An arginine sits on a strand of our target with a glutamate close by, so an approaching binder meets both charges at once. The target is 5-hydroxyisourate hydrolase from Actinocorallia, possibly a single domain of it, and the binder is an antibody Fv.

Target: MSITIKVVDTVQGRPARDIPARLDAYDGTTWGPVGEDVTDAAGRIAFDAPGDGPFRARLGVGQYFRSAFPEVQVIFDPAAGRSLHVHIAPHAYSAAVVAE

Starting design: VH: QVQLVESGAEVKKPGSSVKVSCKASGGSFHKYAISWVRQAPGRGLEWMGRFNLIYGTANYAQNFPGRVTITADKSTSTVYMELRSLTSDDTAVYYCARSFWNDPFDVWGQGTMVTVSS VL: AIRMTQSPSTLSASVGDRVTITCRASQTGYSYYAWYQQKPGKAPKLLIYDDTILQSGVPSRFSGSGSGTEFTLTISSLQPDDFATYYCQQHDSSNIYTFGQGTRLEIK

Folding the sequences together gives this model.
Amino acid sequence: MSITIKVVDTVQGRPARDIPARLDAYDGTTWGPVGEDVTDAAGRIAFDAPGDGPFRARLGVGQYFRSAFPEVQVIFDPAAGRSLHVHIAPHAYSAAVVAE
Amino acid sequence: QVQLVESGAEVKKPGSSVKVSCKASGGSFHKYAISWVRQAPGRGLEWMGRFNLIYGTANYAQNFPGRVTITADKSTSTVYMELRSLTSDDTAVYYCARSFWNDPFDVWGQGTMVTVSS
Amino acid sequence: AIRMTQSPSTLSASVGDRVTITCRASQTGYSYYAWYQQKPGKAPKLLIYDDTILQSGVPSRFSGSGSGTEFTLTISSLQPDDFATYYCQQHDSSNIYTFGQGTRLEIK
């Protein structure tokens, strides 16, 4: 299935480009890698993921900001939506799973 | 399949410098970091530094103060490591290795033997 | 930078044995332990990353475990191909990587 991640810099009000991210899939016992990439100019990454999740997105926010968060991890169920939207600031973040 | 191909073996005199190249092929280059790791004969692995190709920045191990410079040429997908003020203690195999973000090293070059002798 | 201490420095074992190699960090790092296997004349090979995850193509007899400052590599049933030197690795929040000094696994 296609999983999309979008990252937005809420301080500047723009897409967060060049955020490193990994997507992992849970197989019932352990996490396995799905892929790795960096966000594009629109703040987006797309992955072709096997199975039905859950998935874990790991985002290197500390590479973008001098952030209180060296990394943000979000575990989500793709049944709730296949697009993960993450809004970042130096000391706060929010994550939402959306249908696309 | 990404591969890292290093430059050939070098024989150097004490006090000189060496510059080793690491060329990436068969995959993406620009979203990774390239580290340099050396291994003296019969000894363990010693991380020297890395170049982050996303941000164009380098960081170095503290035990090489001012002696190591790591640079990149994105147009040729090549990373360079220069070690200055060589001594016989710098005789080692020098590996380049790839990592994504802050991950461990999933792809390694075959190593470059640098011999420093009078 | 984190200092990494492996034990033992040399381990002798027989085919079929269960072996463990321990790695201790001087302080808790930002994450993720890795284990490498190196055979003579070859580059190191990544075995385990993210503490417990096997790299693709690594046999299931290899496993990693641990928490805090102490991590172990276990080979559940030693095979002749497992004769090698093993290194642990961790990195700190400044992306400084540190290797343990290595453990040479010899077949008895």

Every structure here is modelled, and every verdict on binding is a prediction drawn from those models, with nothing measured. Numbering runs sequentially along each chain; binder residues are marked VH or VL, and unmarked ones belong to the target.

That arginine is Arg22, and the glutamate is Glu36. At the start, VH CDR-H3 lies across these strands, VH Lys31 pairs with Asp37, and VL reaches Arg58, Glu71 and Gln73. We compare each candidate with the baseline, the best design so far.

## VL position 53

We begin with threonine in place of VL Ile53, a CDR-L2 residue that grazes Trp31. Predicted binding is essentially unchanged, and the baseline stays. Threonine brushes Trp31 and Pro33, while VL Tyr32 loses its hydrogen bond to Arg58. Such glancing contact probably asks little of a side chain.

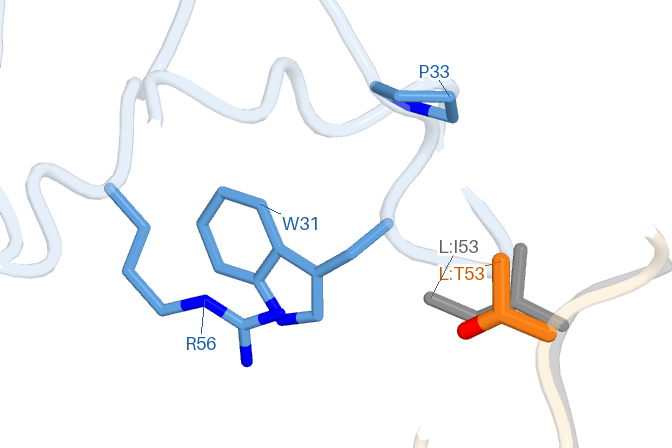
Threonine in place of VL Ile53 near Trp31, Pro33 and Arg56, with the old side chain gray, the new one orange and target residues blue. Only one of the repeated predictions is pictured each time, with dashes for its possible hydrogen bonds; a bond that most other predictions lack is treated as absent in the text.

## VH position 58

Next comes threonine in place of VH Ala58, in CDR-H2, which has no lasting target contact. Computed binding holds level. Threonine also stays clear of the target, and a new hydrogen bond from VH Asn52 to Gln63 brings no evident benefit.

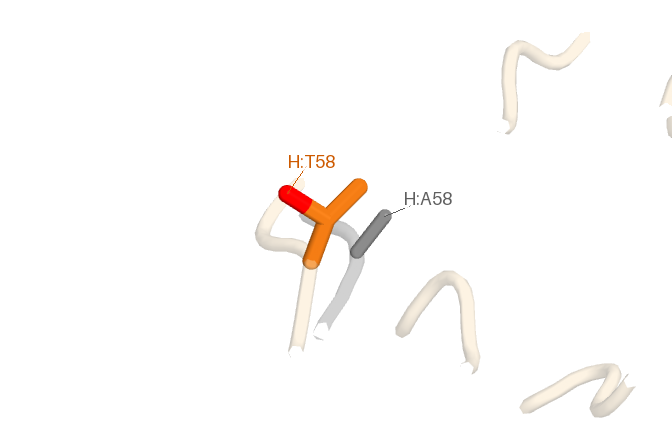
Threonine in place of VH Ala58, with no target residue close enough to draw.

## VH position 100

Now consider tyrosine in place of VH Phe100, whose CDR-H3 ring rests against Pro20, Ala21, Arg22, Glu36 and Asp37. This candidate is predicted to bind far more weakly. No reliable pose emerges, so we can only infer the cause: the added hydroxyl may find neither room nor a partner in a closely fitted spot.

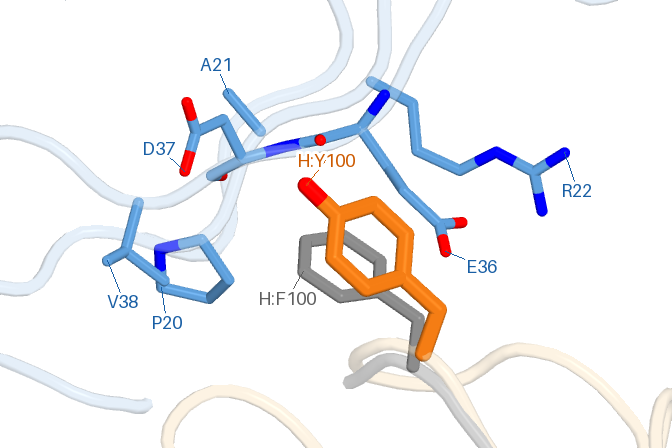
Tyrosine in place of VH Phe100, laid onto the earlier pose among Pro20, Ala21, Arg22, Glu36, Asp37 and Val38.

## VL position 93

In CDR-L3, we put alanine in place of VL Ser93, which makes no steady contact. The substitution is expected neither to help nor to hurt. Alanine does not engage the target either, so the hydroxyl seems dispensable.

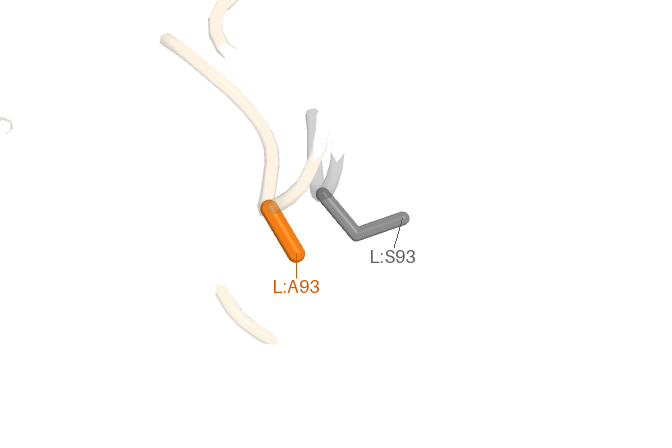
Alanine in place of VL Ser93, with no target residue within drawing range.

## VH position 55

Here we have asparagine in place of VH Tyr55, a CDR-H2 residue that lies against Gln63 and hydrogen-bonds to the backbones of Asp18 and Gln63. Predicted binding stays about the same. Asparagine only skims Gln63, but VH Asn52 now bonds to that residue and VH Ile54 reaches Pro20. The neighbours may be compensating.

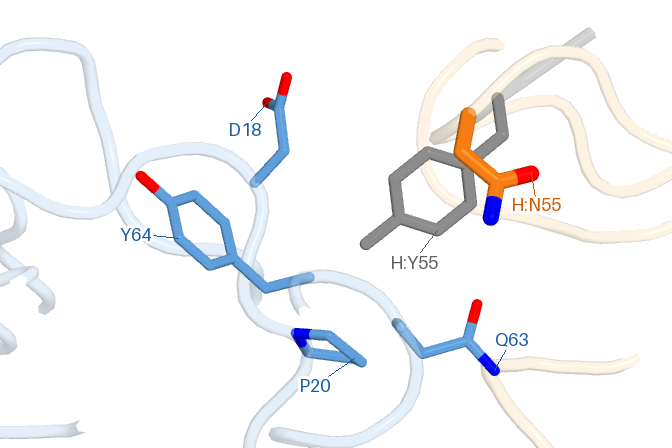
Asparagine in place of VH Tyr55, beside Asp18, Pro20, Gln63 and Tyr64.

## VH position 101

Take phenylalanine in place of VH Trp101, which spreads over Pro20, Arg58, Leu59, Gly60, Gln63 and Glu71. Computed binding hardly moves. The smaller ring keeps Pro20, Gly60 and Gln63, suggesting that covering this patch matters more than tryptophan's full reach.

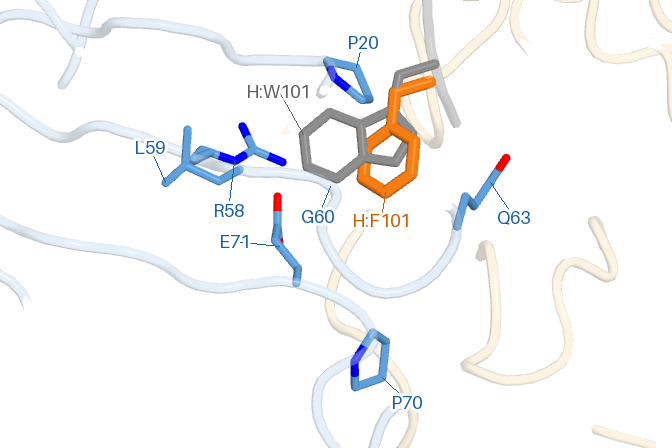
Phenylalanine in place of VH Trp101, amid Pro20, Arg58, Gly60, Gln63 and Glu71.

## CDR-H3 and the CDR-L2 region

This candidate has tyrosine in place of VH Trp101, lysine in place of VH Asn102, phenylalanine in place of VL Tyr49 and glutamine in place of VL Asp50. VH Trp101 covers the patch we just saw, and VH Asn102 has no steady partner. VL Tyr49, in the framework, grazes Arg22 and Pro33, while VL Asp50 forms a salt bridge with Arg58.

Predicted binding is sharply reduced. Yet tyrosine bonds to Glu71 and the Arg58 backbone, lysine meets Pro70, phenylalanine meets Pro33, and glutamine bonds to Arg56 and Arg58. Arg58 loses its salt bridge with VL Asp50 and its bond with VL Tyr32, though it gains VH Asp103. Removing an acid and adding a base near arginines may be costly, but no substitution is isolated.

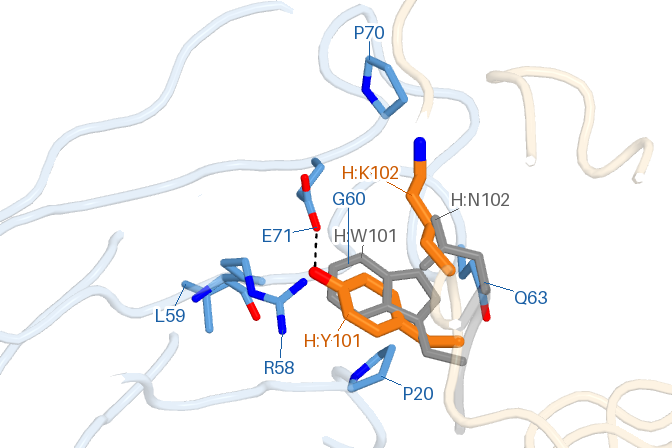
Tyrosine in place of VH Trp101 and lysine in place of VH Asn102, near Pro20, Arg58, Pro70 and Glu71.

## The rim of the interface

We now combine aspartate in place of VH Ser28, aspartate in place of VH Asn52, threonine in place of VL Ile53 and alanine in place of VL Ser93. VH Asn52 grazes Gln63 and VL Ile53 grazes Trp31; neither serine has a steady contact.

The candidate is expected to be a stronger binder, and the whole set enters the baseline. VL Ala93 now rests on Pro70, and VH Asp106 no longer sits close to the like-charged Glu36; the other substituted positions touch what they did before. Less repulsion and a little nonpolar contact could explain the gain. Both VL substitutions were neutral alone, but that does not establish the aspartates as the cause.

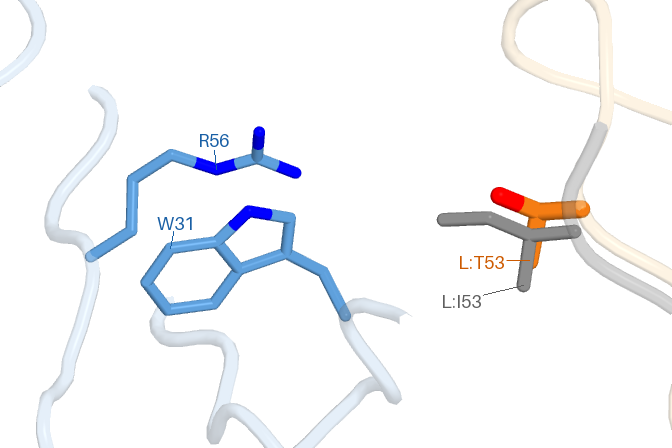
Threonine in place of VL Ile53, alongside Trp31 and Arg56.

## VH position 58 in a new setting

On this baseline, we revisit threonine in place of VH Ala58, still out of contact. Predicted binding is again unchanged. Threonine finds no partner; elsewhere, VH Asn102 bonds to Glu71 and VH Asp106 returns near Glu36, effects that may cancel.

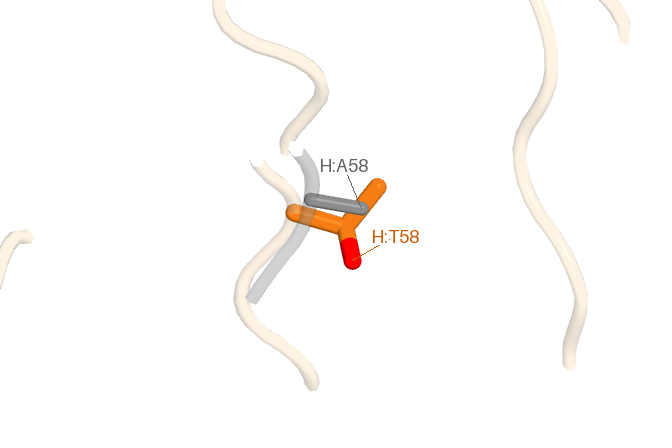
Threonine in place of VH Ala58, without any target residue near enough to show.

## VL position 33

In CDR-L1, we try phenylalanine in place of VL Tyr33, which has no regular target contact. The candidate is predicted to bind about as tightly as the baseline. Phenylalanine stays off the target too, so the hydroxyl probably contributes little. The bond from VH Asn102 to Glu71 appears here as well.

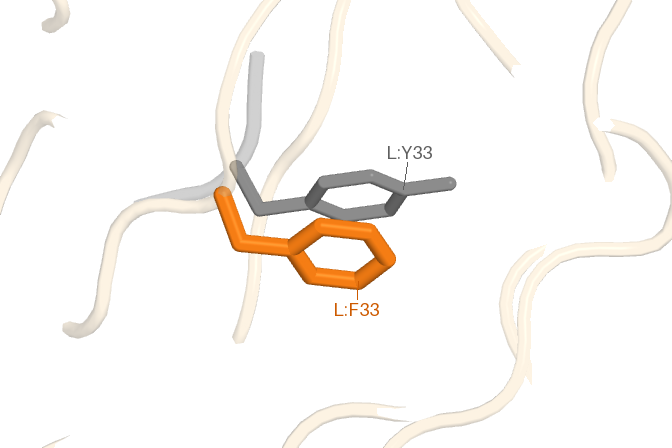
Phenylalanine in place of VL Tyr33, with no target residue in drawing range.

## CDR-H3 and CDR-L3

Next we take tyrosine in place of both VH Phe100 and VH Asn102, threonine in place of VH Asp103, and glutamate in place of VL Asn95. VH Phe100 now also touches Val38, VH Asp103 pairs with Arg22 close to Glu36, VL Asn95 skims Gln63, and VH Asn102 is free.

Computed binding goes down steeply, and the model cannot settle on a pose. Tyrosine at VH position 100 had that effect alone, so it may suffice here, leaving the others unjudged.

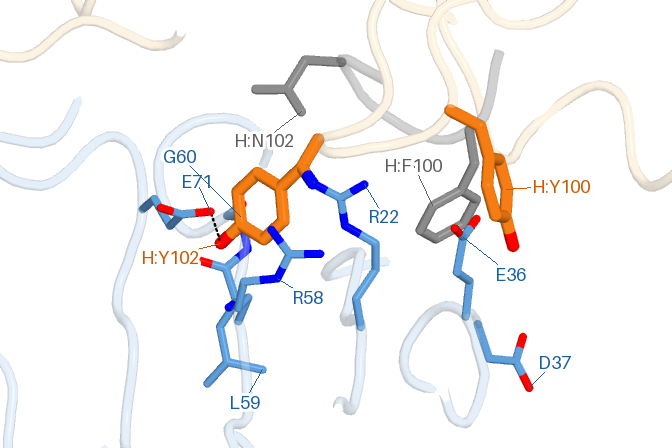
Tyrosines in place of VH Phe100 and VH Asn102, shown with Arg22, Glu36, Asp37, Arg58 and Glu71.

## CDR-H3 and the VL framework

Here the set is proline in place of VH Phe100, serine in place of VH Asn102, leucine in place of VH Asp103 and phenylalanine in place of VL Tyr49. The VH residues start as just described, and VL Tyr49 brushes Pro33.

Together they are expected to hurt badly. Proline touches only Glu36, and VH Tyr32 loses its bond to that residue. Serine makes a backbone hydrogen bond with Arg22, leucine leans on Arg22, and phenylalanine lies against Pro33. These additions probably cannot replace the missing ring, though the causes are entangled.

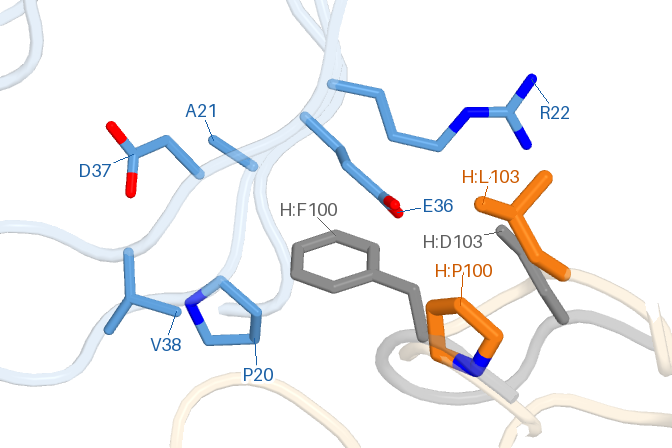
Proline in place of VH Phe100 and leucine in place of VH Asp103, near Pro20, Arg22, Glu36 and Asp37.

## A charge at VH position 100

What about glutamate in place of VH Phe100, which touches Arg22 as well as Glu36 and Asp37? This is expected to be a much weaker binder, and no trustworthy pose is found. Whatever Arg22 might offer, a carboxylate here would likely face nearby acids while giving up the ring's broad packing.

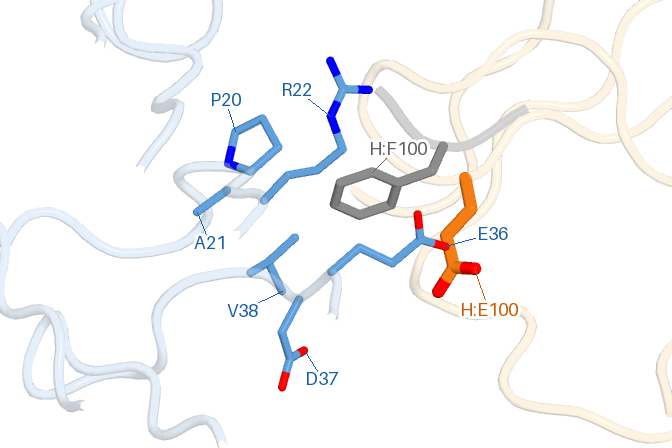
Glutamate in place of VH Phe100, overlaid on the earlier pose with Pro20, Ala21, Arg22, Glu36, Asp37 and Val38.

## CDR-H2 and CDR-L1

This candidate carries serine in place of VH Asp52, histidine in place of VH Tyr55, serine in place of VL Tyr30 and tryptophan in place of VL Tyr32. VH Asp52 grazes Gln63, and VH Tyr55 holds Asp18 and Gln63. Both VL tyrosines lie against Glu71 and hydrogen-bond to it, and VL Tyr32 also bonds to Arg58 and Gln73.

Predicted binding is greatly reduced. Histidine keeps Gln63, but neither serine has a steady contact, tryptophan merely brushes Glu71, and VH Asp106 moves near Glu36. Since VH position 55 tolerated asparagine earlier, the lost VL network is the likelier cause, though it is not tested alone.

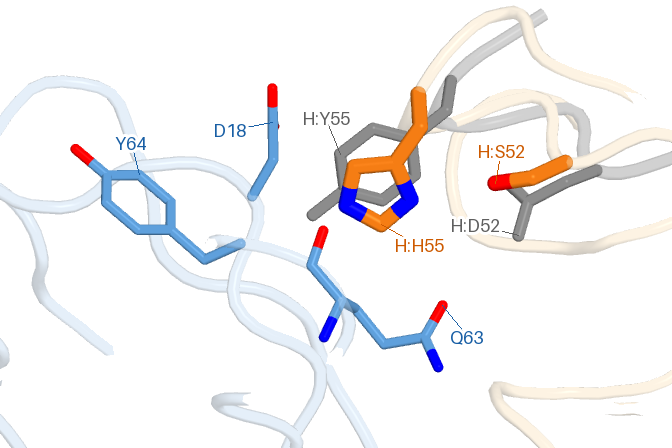
Histidine in place of VH Tyr55 and serine in place of VH Asp52, beside Asp18, Gln63 and Tyr64.

## VH position 30

Now we put arginine in place of VH His30, a CDR-H1 residue with no lasting contact. Computed binding stays where it is. Even this long side chain finds no steady partner, which probably explains the indifference.

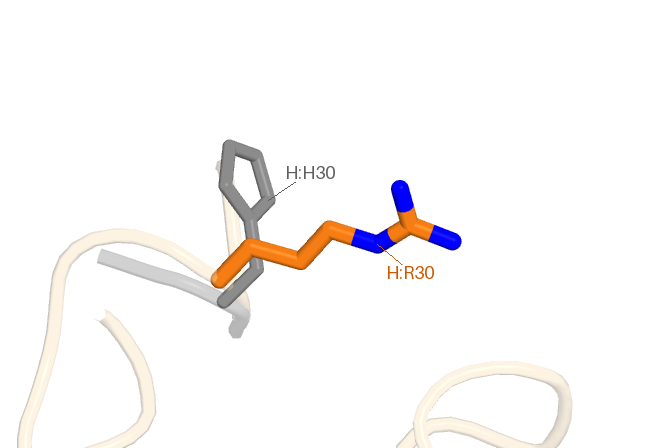
Arginine in place of VH His30, with no target residue close enough to appear.

## Around Glu36

Consider asparagine in place of VH Tyr32, threonine in place of VH Phe100, tyrosine in place of VH Asp103 and phenylalanine in place of VL Tyr49. VH Tyr32 hydrogen-bonds to Glu36, VH Phe100 packs against it, VH Asp103 pairs with Arg22, and VL Tyr49 skims Pro33.

The candidate is predicted to bind much more weakly, with no dependable pose. Losing the phenylalanine ring is again a plausible cause, but the others may share the blame.

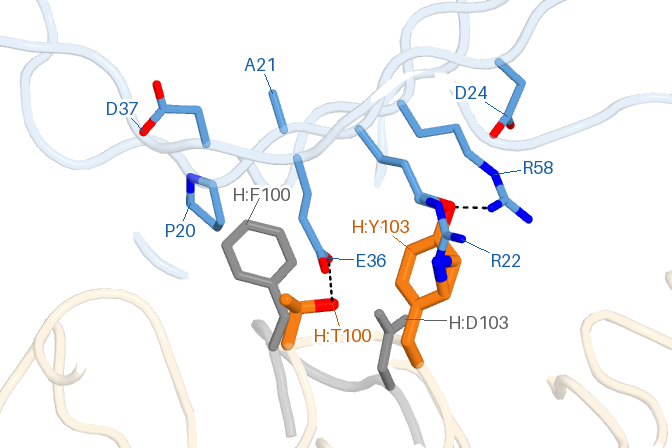
Threonine in place of VH Phe100 and tyrosine in place of VH Asp103, shown with Pro20, Arg22, Asp24, Glu36 and Arg58.

## VH position 103

Here we try serine in place of VH Asp103, which forms a salt bridge with Arg22 while sitting close to Glu36. Computed binding goes up, and serine joins the baseline. It only grazes Arg22, and VH Tyr55 loses its bond to the Gln63 backbone.

Why would surrendering a salt bridge pay? Probably because the repulsion from Glu36 goes with it, while Arg22 finds other partners: it now bonds to VH Asn102 and pairs with VL Asp50. Earlier replacements here all came with a change at VH position 100, which could have masked any benefit.

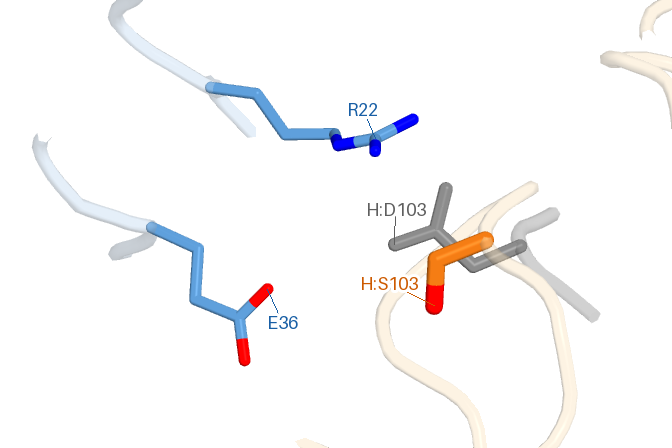
Serine in place of VH Asp103, next to Arg22 and Glu36.

## An aliphatic side chain at VH position 100

We turn to isoleucine in place of VH Phe100, whose ring spans Pro20 to Arg22 and Glu36 to Val38. The substitution is expected to hurt severely. Isoleucine reaches only Glu36, and a regained bond from VL Tyr32 to Arg58 does not make up for it. Hydrophobicity alone seems insufficient without the ring's flat shape and reach.

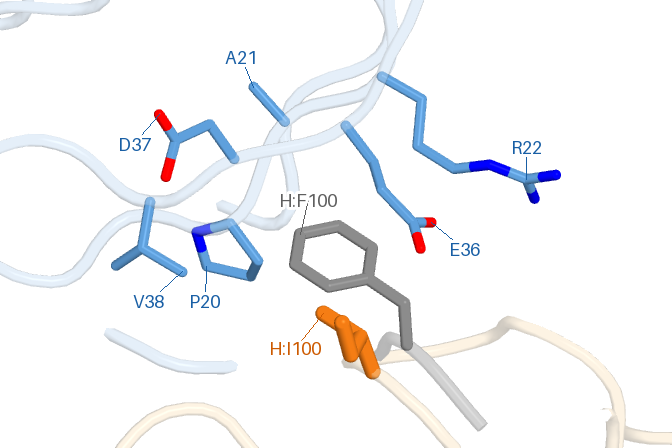
Isoleucine in place of VH Phe100, among Pro20, Ala21, Arg22, Glu36, Asp37 and Val38.

## What this target wants

The best design carries VH Asp28, VH Asp52, VH Ser103, VL Thr53 and VL Ala93. Its modelled interface is confident, and it is predicted to bind far more tightly than the starting design.

Final design: VH: QVQLVESGAEVKKPGSSVKVSCKASGGDFHKYAISWVRQAPGRGLEWMGRFDLIYGTANYAQNFPGRVTITADKSTSTVYMELRSLTSDDTAVYYCARSFWNSPFDVWGQGTMVTVSS VL: AIRMTQSPSTLSASVGDRVTITCRASQTGYSYYAWYQQKPGKAPKLLIYDDTTLQSGVPSRFSGSGSGTEFTLTISSLQPDDFATYYCQQHDASNIYTFGQGTRLEIK

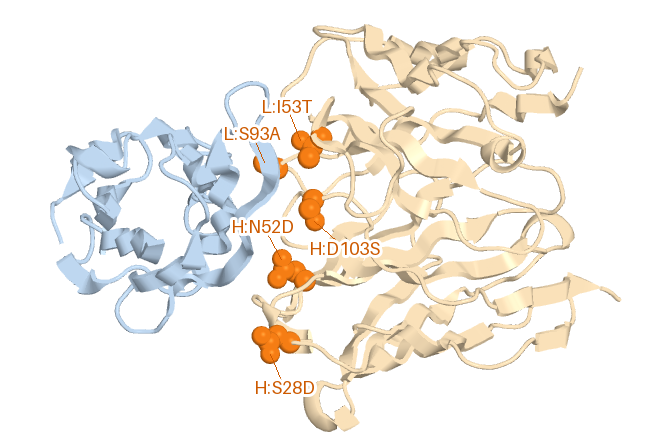
The whole final complex, with the target pale blue, the binder pale orange and side chains that differ from the start as orange spheres.

Above all, the predictions favor phenylalanine at VH position 100, lying across the strands that carry Arg22 and Glu36. Beside it, they favor an aromatic ring at VH position 101 over Pro20, Gly60 and Gln63, whether tryptophan or phenylalanine, and a small neutral serine at VH position 103.

On the evidence of combined substitutions, they also favor keeping VL Tyr30 and VL Tyr32 against Glu71, and an acid at VL position 50 for Arg22 and Arg58. VH Lys31 with Asp37 and VH Tyr32 with Glu36 persist in the final model, though neither is tested alone. VH positions 30, 55 and 58 and VL position 33 tolerate the single substitutions tried.

The predictions argue against replacing VH Phe100, even with tyrosine, against stripping the tyrosines from around Glu71, and against putting an acid close to Glu36, even when it earns a salt bridge with Arg22.